# Antibody design against a bacterial type-4 uracil-DNA glycosylase

Target sequence: MNAETHNMLNHKNTTKNQQAKLESLYKDYEQCSRCPLAQQGRKHIVFGQGNPQASLMFIGEAPGRDEDIHGIPFIGRAGQLLTKIIQAMNLTREQVYISNVVKCRPPNNRTPLPDERETCKKMLFAEIDIIQPKVICLLGATATQALLGNDMKISPTRGAFFTFRTILTMPTYHPAYLLRNPQAKKIVWEDMKKIMNVLGLSLPVKSGN

Starting antibody Fv: VH: EVKLHQSGAELVNPGASVKISCKAPGYNLFPLPFEWVKQRPGHGLEWIGEIKPLSGKTNYNEKFKDKATFTADTSSNTAYMQLSSLTSDDSAVYYCAKKSYFYWGQGTTVTVSS VL: DIELTQSPSSMYASLGERVTITCKASQDIENDLNWFQQKPGKSPKTLIYHTDLLLDGVPSRFSGSGSGQDYSLIISSLEFEDMGIYYCLQILEFPLTFGGGTKLELK

The predicted pose of the binder on its target:
């Protein structure tokens, strides 16, 4: 009896504490100029978004044009596909956490430079330390290299579990790649089913023809 | 469903001030800029400006910079717009929204008595 | 300031008709155009962002198109619940600006 009540109170306090830590982190970075991207045309710094106690965290590369304009991660064409993938897992964007290695849009959507990634990774790692997810899903090569090492290649590593600071971590293809290569959607879905299994989520039941 | 909650309707005298509140759900929406919009019959929709709630940084439409003042309170996840020196032209429905405009408040009707 | 001109300002249409509403910008707005619907007495509801991206939960009969200065909202087969006023909004640069609206009524 008392142990269950104590656990409920501790959970609520932990949620408020993690929320406050994320807000403090984002306040420190709201006017960030720590790397050159601050002066290269960004409209917003695009912070991570979602549940501060999420069991599943998605990490992409950098904001695109739509994300930069709206201040929300993953809301362009690729972001809409990510949302559909999350929904197919019987989750919502509000139940997970979505972020990027780099929080400022590179000019012309170029891949972030090494010094830009290394500088902005400090904010990403602080997000991970606050949230403490059970599983990290890395979306594409840049995110994979940022957490698992510069030698990591996406194709041979996607769908396998690695660890980052004791957290189960799986690379998969970035949704932007799936827009150009729809045949790879089944491959990414197999990767998502492995994540669902680790999280204890019910897998979709196949219906007859 | 995610919704912004605004304060209730106001009936005020000319020359007075009014302060409208807009409360966001906690961690999912509060860090995004709050947008403020005016709607009058016959005048359509007008963007008043925005506030970044964590830093307090603002952008005002030049038309409204002497009319509206934005503030935000992180402890209550609430943004505020104060309208000053009210005239009949300020009678309108006022909306808050988040930067994306995916989430709107229900609107606050301000009526300035003649 | 970027001006948005909607056409028509009002129109009548029958159930099942294809409806097209246009929004013309005074300059190139780089597809940074949103469409939203407002029913009488209700707050606005966003339908489309970035010209042609449907917000989750919006019926597939709605679509958007355009580029540069010329944009359109299309309802492929009008339903009773689609009555209301439709607005475009550019979010490329401050001040953000709205179109004048298009009132859509049933015949």
């Amino acid at each position: 009896m008392n142990a269950e009540t104590h656990n409920m109170l501790n959970h609520k306090n932990t949620t408020k504490n993690q929320q406050a830590k994320l807000e403090s982190l984002y306040k420190d970075y709201e006017q960030c100029s720590r790397c050159p991207l601050a002066q290269q045309g960004r409209k917003h710094i695009v912070f991570g978004q979602g549940n501060p106690q999420a069991s599943l965290m998605f990490i992409g590369e950098a904001p695109g044009r739509d994300e930069d304009i709206h201040g929300i991660p993953f809301i362009g064409r690729a972001g809409q596909l990510l949302t559909k993938i999350i929904q197919a897992m019987n989750l919502t964007r509000e139940q997970v956490y979505i972020s990027n290695v780099v929080k400022c849009r590179p000019p012309n959507n170029r891949t972030p430079l090494p010094d830009e990634r290394e500088t902005c990774k400090k904010m990403l790692f602080a997000e991970i330390d606050i949230i403490q997810p059970k599983v990290i899903c890395l979306l594409g090569a840049t995110a994979t290299q940022a957490l698992l090492g510069n030698d990591m290649k996406i194709s041979p590593t996607r769908g396998a579990f690695f660890t980052f600071r004791t957290i189960l971590t799986m690379p998969t293809y970035h949704p932007a790649y799936l827009l150009r290569n729809p045949q790879a959607k089944k491959i990414v879905w197999e990767d998502m089913k492995k994540i669902m299994n680790v999280l204890g989520l019910s897998l979709p039941v196949k219906s007859g023809n | 469903e995610v919704k912004l909650h605004q304060s209730g309707a106001e009936l005020v005298n000319p020359g007075a001030s009014v302060k409208i509140s807009c409360k966001a759900p906690g961690y999912n929406l509060f860090p995004l800029p709050f947008e403020w919009v005016k709607q009058r019959p016959g005048h359509g929709l007008e963007w008043i400006g925005e506030i970044k709630p964590l830093s307090g940084k603002t952008n005002y439409n030049e038309k409204f910079k002497d009319k509206a003042t934005f503030t935000a309170d992180t402890s209550s996840n609430t943004a505020y717009m104060q309208l000053s020196s009210l005239t009949s032209d300020d009678s309108a429905v006022y909306y808050c929204a988040k930067k994306s405009y995916f989430y709107w408040g229900q609107g606050t009707t301000v009526t300035v008595s003649s | 300031d970027i001006e948005l001109t909607q056409s028509p300002s009002s129109m009548y249409a029958s159930l099942g008709e294809r409806v097209t509403i246009t929004c013309k910008a005074s300059q190139d707005i780089e597809n940074d155009l949103n469409w939203f619907q407002q029913k009488p007495g209700k707050s606005p509801k966003t339908l489309i962002y970035h010209t042609d991206l449907l917000l989750d939960g919006v019926p597939s009969r709605f679509s958007g198109s355009g580029s540069g200065q010329d944009y359109s909202l299309i309802i492929s087969s009008l339903e009773f619940e689609d009555m209301g006023i439709y607005y475009c909004l550019q979010i490329l640069e401050f001040p953000l600006t709205f179109g004048g609206g298009t009132k859509l009524e049933l015949k």

The target was a bacterial type-4 uracil-DNA glycosylase, a repair enzyme that removes uracil from DNA. All structures and outcomes here were computed predictions, untested by experiment. Residues are numbered sequentially along each chain rather than by an antibody scheme.

At the start, the heavy chain lay against target helix residues Q19, Y26 and E30, the stretch from Q49 to P52, and I72. The light chain covered a largely polar target surface running from R65 through D66, R77 and Q80 to Q87. Both chains touched target H70.

## The heavy-chain loops and the light-chain framework

Round 1 combined heavy-chain Y27->E with light-chain Y49->R. The heavy-chain tyrosine had rested on target Q19, G50, N51 and P52; the light-chain tyrosine had packed against target I75 and hydrogen-bonded to its backbone and to Q80. The prediction: a worse binder. The variant could not be placed reliably, so no contacts explained the loss, and the starting design remained the baseline, the best so far.

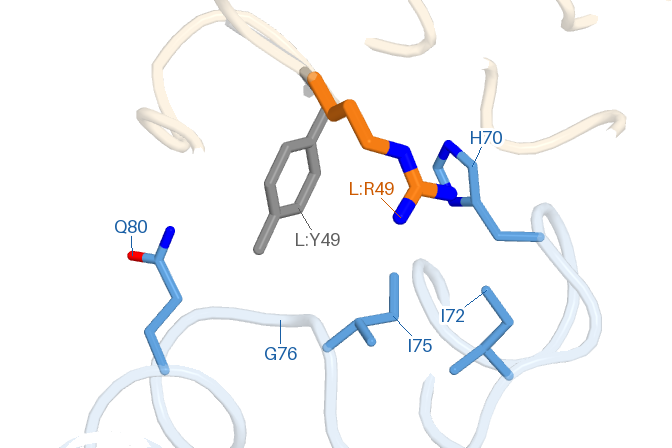
Light-chain Y49->R, overlaid on the earlier pose near target H70, I75 and Q80, with the old side chain gray, the new one orange and target residues blue. Throughout, dashed lines are the polar contacts of just the one model drawn; a bond that most other predictions lack is treated as absent in the text.

Round 2 tried heavy-chain K57->R in CDR-H2, where lysine had only grazed target Q31. For predicted binding, the mutation was beneficial, and it joined the baseline. Arginine packed against target Q31, probably helped by its broad, flat guanidinium group, and heavy-chain Y27 gained a backbone hydrogen bond to target Q19.

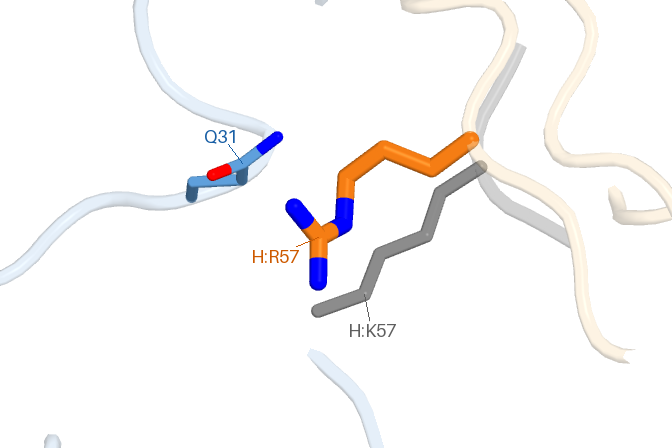
Heavy-chain K57->R beside target Q31.

## Around target R65, H70 and I72

Round 3 paired light-chain E30->D and H50->N. The glutamate had made a salt bridge and a backbone hydrogen bond with target R65, while the histidine had packed against and hydrogen-bonded to target D66. This variant was predicted to stick far better than the baseline, and both mutations were kept.

Aspartate preserved both links to target R65, and asparagine hydrogen-bonded to target D66 and H70, although a few heavy-chain contacts were lost. Compact polar side chains may have fitted this helix better, but neither mutation was tested alone.

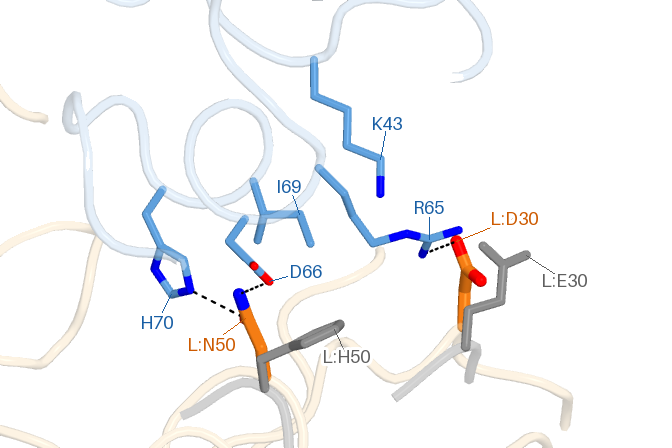
Light-chain E30->D and H50->N near target R65, D66 and H70.

Round 4 made heavy-chain Y27->H and L32->Q in CDR-H1. The tyrosine had touched target T15, Q19 and P52, and the leucine target I72. The computed result: a far worse binder. Histidine held only target Q19, and glutamine merely brushed the surface around target I72. Both positions lost packing, but the contacts did not establish why the drop was so large.

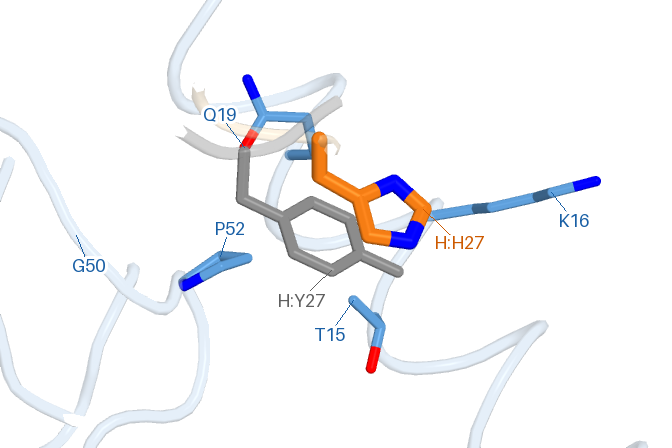
Heavy-chain Y27->H near target T15, Q19 and P52.

## The light-chain loops

Round 5 introduced light-chain D32->Q and L53->Q. The aspartate had formed a salt bridge with target K43 and touched I69; the leucine had lain against target D66 and R77. For modelled binding, the pair was very harmful. Light-chain Q32 still touched target I69 and hydrogen-bonded to K43, but light-chain Q53 made little contact. Losing the leucine's packing was a plausible contributor.

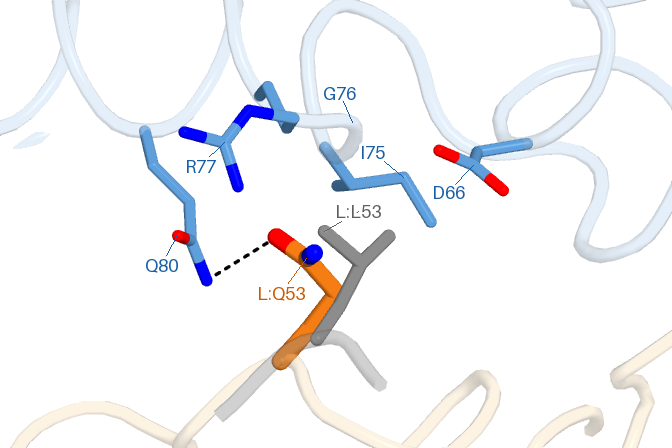
Light-chain L53->Q near target D66, R77 and Q80.

Round 6 tested light-chain L53->I and L92->I. The first leucine had packed against target D66 and R77, and the second had scarcely reached target K43. The variant was expected to stick far less well than the baseline. Light-chain I53 packed against target Q80 instead, while light-chain I92 stayed marginal. This suggested, without isolating it, that shape mattered at position 53, since isoleucine branches closer to the backbone.

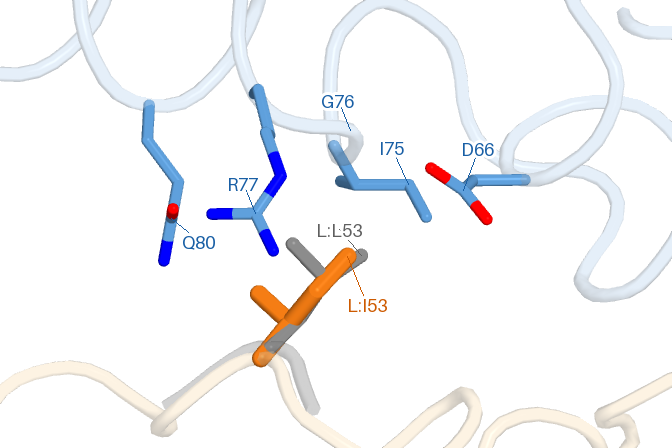
Light-chain L53->I near target D66, R77 and Q80.

Round 7 made light-chain N31->D, at a position with no steady target contact. The prediction: essentially no change in binding, so the baseline stood. Aspartate only skimmed target R65, apparently too loosely to profit from the opposite charge.

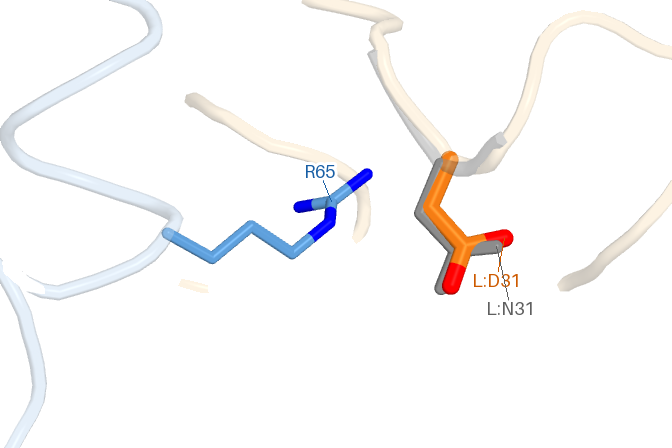
Light-chain N31->D beside target R65.

Round 8 combined light-chain Y49->I, N50->R and L92->D. The tyrosine had engaged target H70, I75 and Q80, the asparagine had hydrogen-bonded to target D66 and H70, and the leucine had grazed target K43. For predicted binding, the trio was very harmful. No dependable pose emerged. Replacing two neighboring hydrogen-bonding residues may have been costly, but the effects could not be separated.

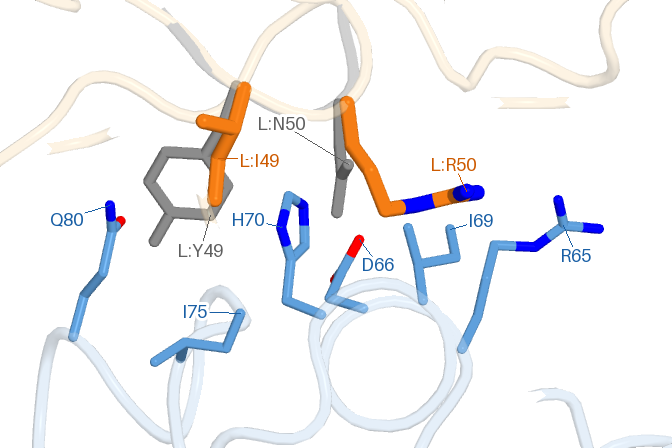
Light-chain Y49->I and N50->R, overlaid on the earlier pose near target D66, H70, I75 and Q80.

## The middle of the site and its flanks

Round 9 tried heavy-chain P31->N, where proline had made no lasting target contact. The variant was predicted to stick about as well as the baseline and was not adopted. Asparagine lightly touched target Y26 and F47 to Q49, and heavy-chain F30 gained packing against target Q19, L22 and E23. Why this brought no benefit was unclear.

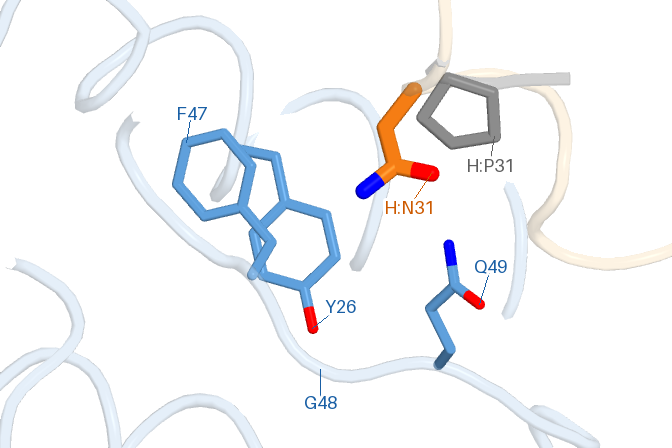
Heavy-chain P31->N near target Y26, F47, G48 and Q49.

Round 10 paired light-chain Y49->F and I91->Y. The tyrosine had packed against target H70 and I75 and hydrogen-bonded to the I75 backbone and Q80; the isoleucine had rested on target I69. The modelled outcome: a far worse binder, with no trustworthy pose. Phenylalanine's missing hydroxyl, extra bulk at light-chain position 91, or both could have been responsible.

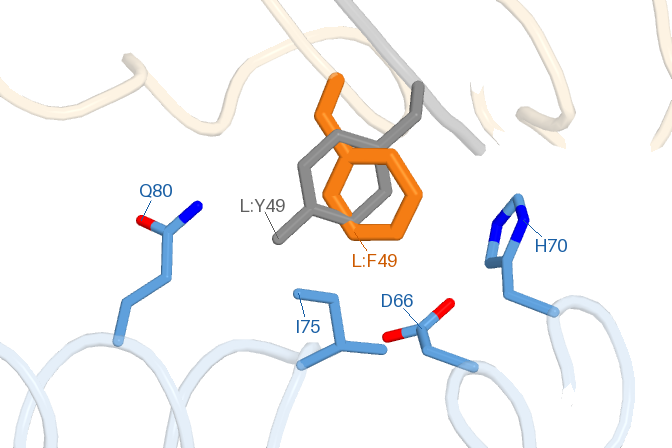
Light-chain Y49->F near target H70, I75 and Q80.

Round 11 brought together heavy-chain N28->F, heavy-chain K99->Y and light-chain D32->S. The asparagine had touched target G50 and E94, hydrogen-bonding to the G50 backbone. The lysine had hardly reached target H44, I69 and H70, and the aspartate had made a salt bridge with target K43 and touched I69. For predicted binding, the combination was beneficial, and all three entered the baseline.

Phenylalanine lay against target G50 and E94, tyrosine against Q49 and I72, and serine against I69. Heavy-chain F30 and light-chain I91 also gained packing. The added packing may have outweighed the lost hydrogen bond and salt bridge, though no single mutation could be credited.

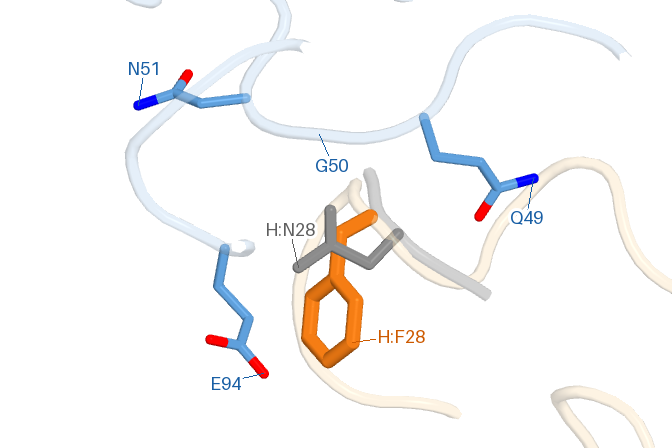
Heavy-chain N28->F near target G50 and E94.

## CDR-H1, CDR-L1 and their surroundings

Round 12 combined heavy-chain Y27->R and L32->I with light-chain Y49->W. The old residues had contacted, respectively, target Q19 and P52; G71 and I72; and H70, I75 and Q80. The variant was computed to stick far worse than the baseline. Arginine gained a salt bridge to target E23 and isoleucine still touched I72, but tryptophan packed against I75 and Q80 without tyrosine's hydrogen bonds. Their loss was a likely contributor.

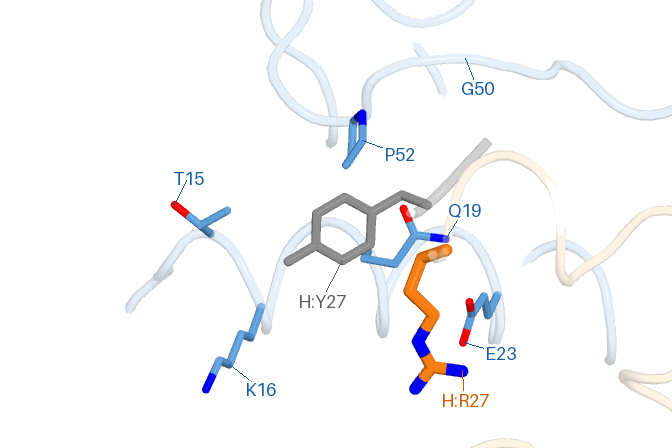
Heavy-chain Y27->R near target Q19, E23 and P52.

Round 13 made heavy-chain Y27->K alone, replacing the ring that had rested on target Q19 and P52. The prediction: no appreciable change in binding, leaving the baseline in place. Lysine kept the contact with target Q19, suggesting that the ring was dispensable.

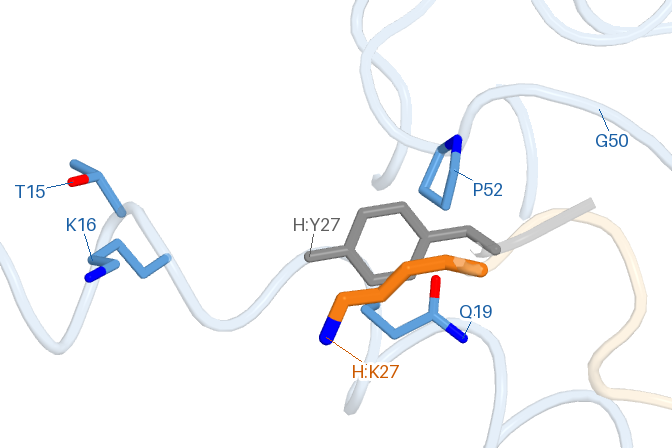
Heavy-chain Y27->K near target Q19 and P52.

Round 14 paired heavy-chain P31->N and L32->Q. The proline by then touched target Q49, and the leucine target G71 and I72. For modelled binding, the pair was inconsequential and was not kept. Asparagine packed against target Y26 and hydrogen-bonded to the G48 backbone, while glutamine bonded to the target G71 backbone. These bonds may have offset the lost packing. Compared with round 4, this suggested that glutamine was tolerable in some settings.

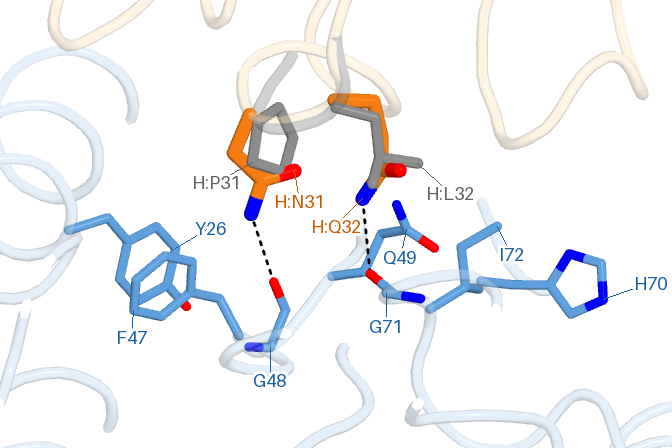
Heavy-chain P31->N and L32->Q near target Y26, G48, G71 and I72.

Round 15 tested light-chain D30->W, where aspartate had held target R65 by a salt bridge and a backbone hydrogen bond. The variant was predicted to stick less well than the baseline. The backbone bond survived, but the salt bridge disappeared, as did the packing of light-chain S32 against target I69. Losing the negative charge was the likely cause.

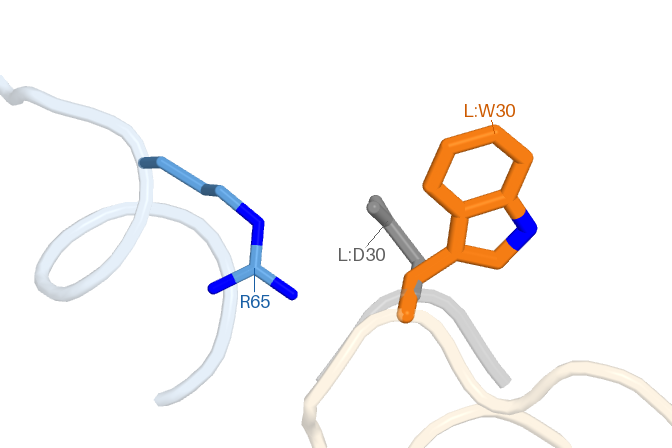
Light-chain D30->W beside target R65.

Round 16 combined heavy-chain Y27->K with light-chain N31->D. The tyrosine had lain against target Q19 and P52, and the asparagine had just brushed target R65. The computed result: binding about unchanged, so neither was kept. Lysine touched target Q19 and aspartate remained marginal at R65, much as when each was tried alone.

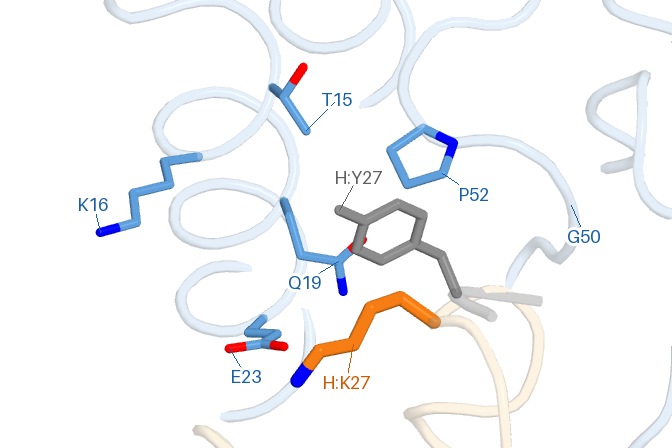
Heavy-chain Y27->K near target Q19, E23 and P52.

## The whole interface

The best design came from round 11 and was predicted to bind far better than the start, with a confidently modelled interface. It carried heavy-chain N28->F, K57->R and K99->Y, and light-chain E30->D, D32->S and H50->N.

Final sequence: VH: EVKLHQSGAELVNPGASVKISCKAPGYFLFPLPFEWVKQRPGHGLEWIGEIKPLSGRTNYNEKFKDKATFTADTSSNTAYMQLSSLTSDDSAVYYCAKYSYFYWGQGTTVTVSS VL: DIELTQSPSSMYASLGERVTITCKASQDIDNSLNWFQQKPGKSPKTLIYNTDLLLDGVPSRFSGSGSGQDYSLIISSLEFEDMGIYYCLQILEFPLTFGGGTKLELK

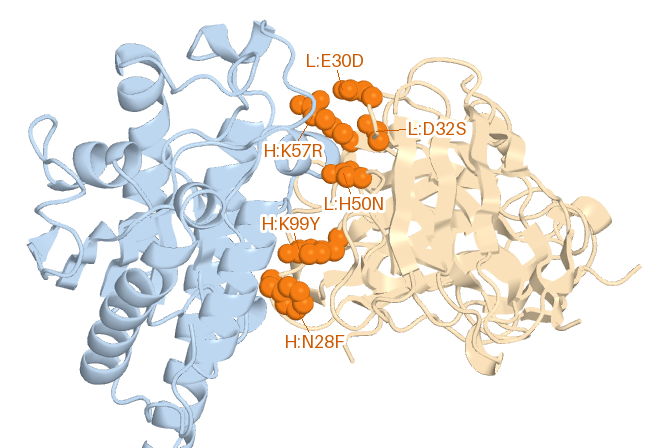
The final complex, with the target pale blue, the binder pale orange and side chains that differ from the start as orange spheres.

On the light chain, the predictions favored an acidic residue at 30 facing target R65, a compact hydrogen-bonding residue at 50 for target D66 and H70, tyrosine at 49 for target I75 and Q80, and leucine at 53 against target R77. On the heavy chain, they favored arginine at 57 against target Q31, and aromatic rings at 28 over target G50 and E94 and at 99 over target Q49 and I72. Most of these preferences rested on grouped mutations.

Heavy-chain position 27 tolerated lysine, and position 31 on either chain tolerated a polar substitution without gain. The predictions argued against removing the charge at light-chain position 30, and against replacing light-chain Y49 or L53, since every variant that did so fared worse, even with closely related side chains.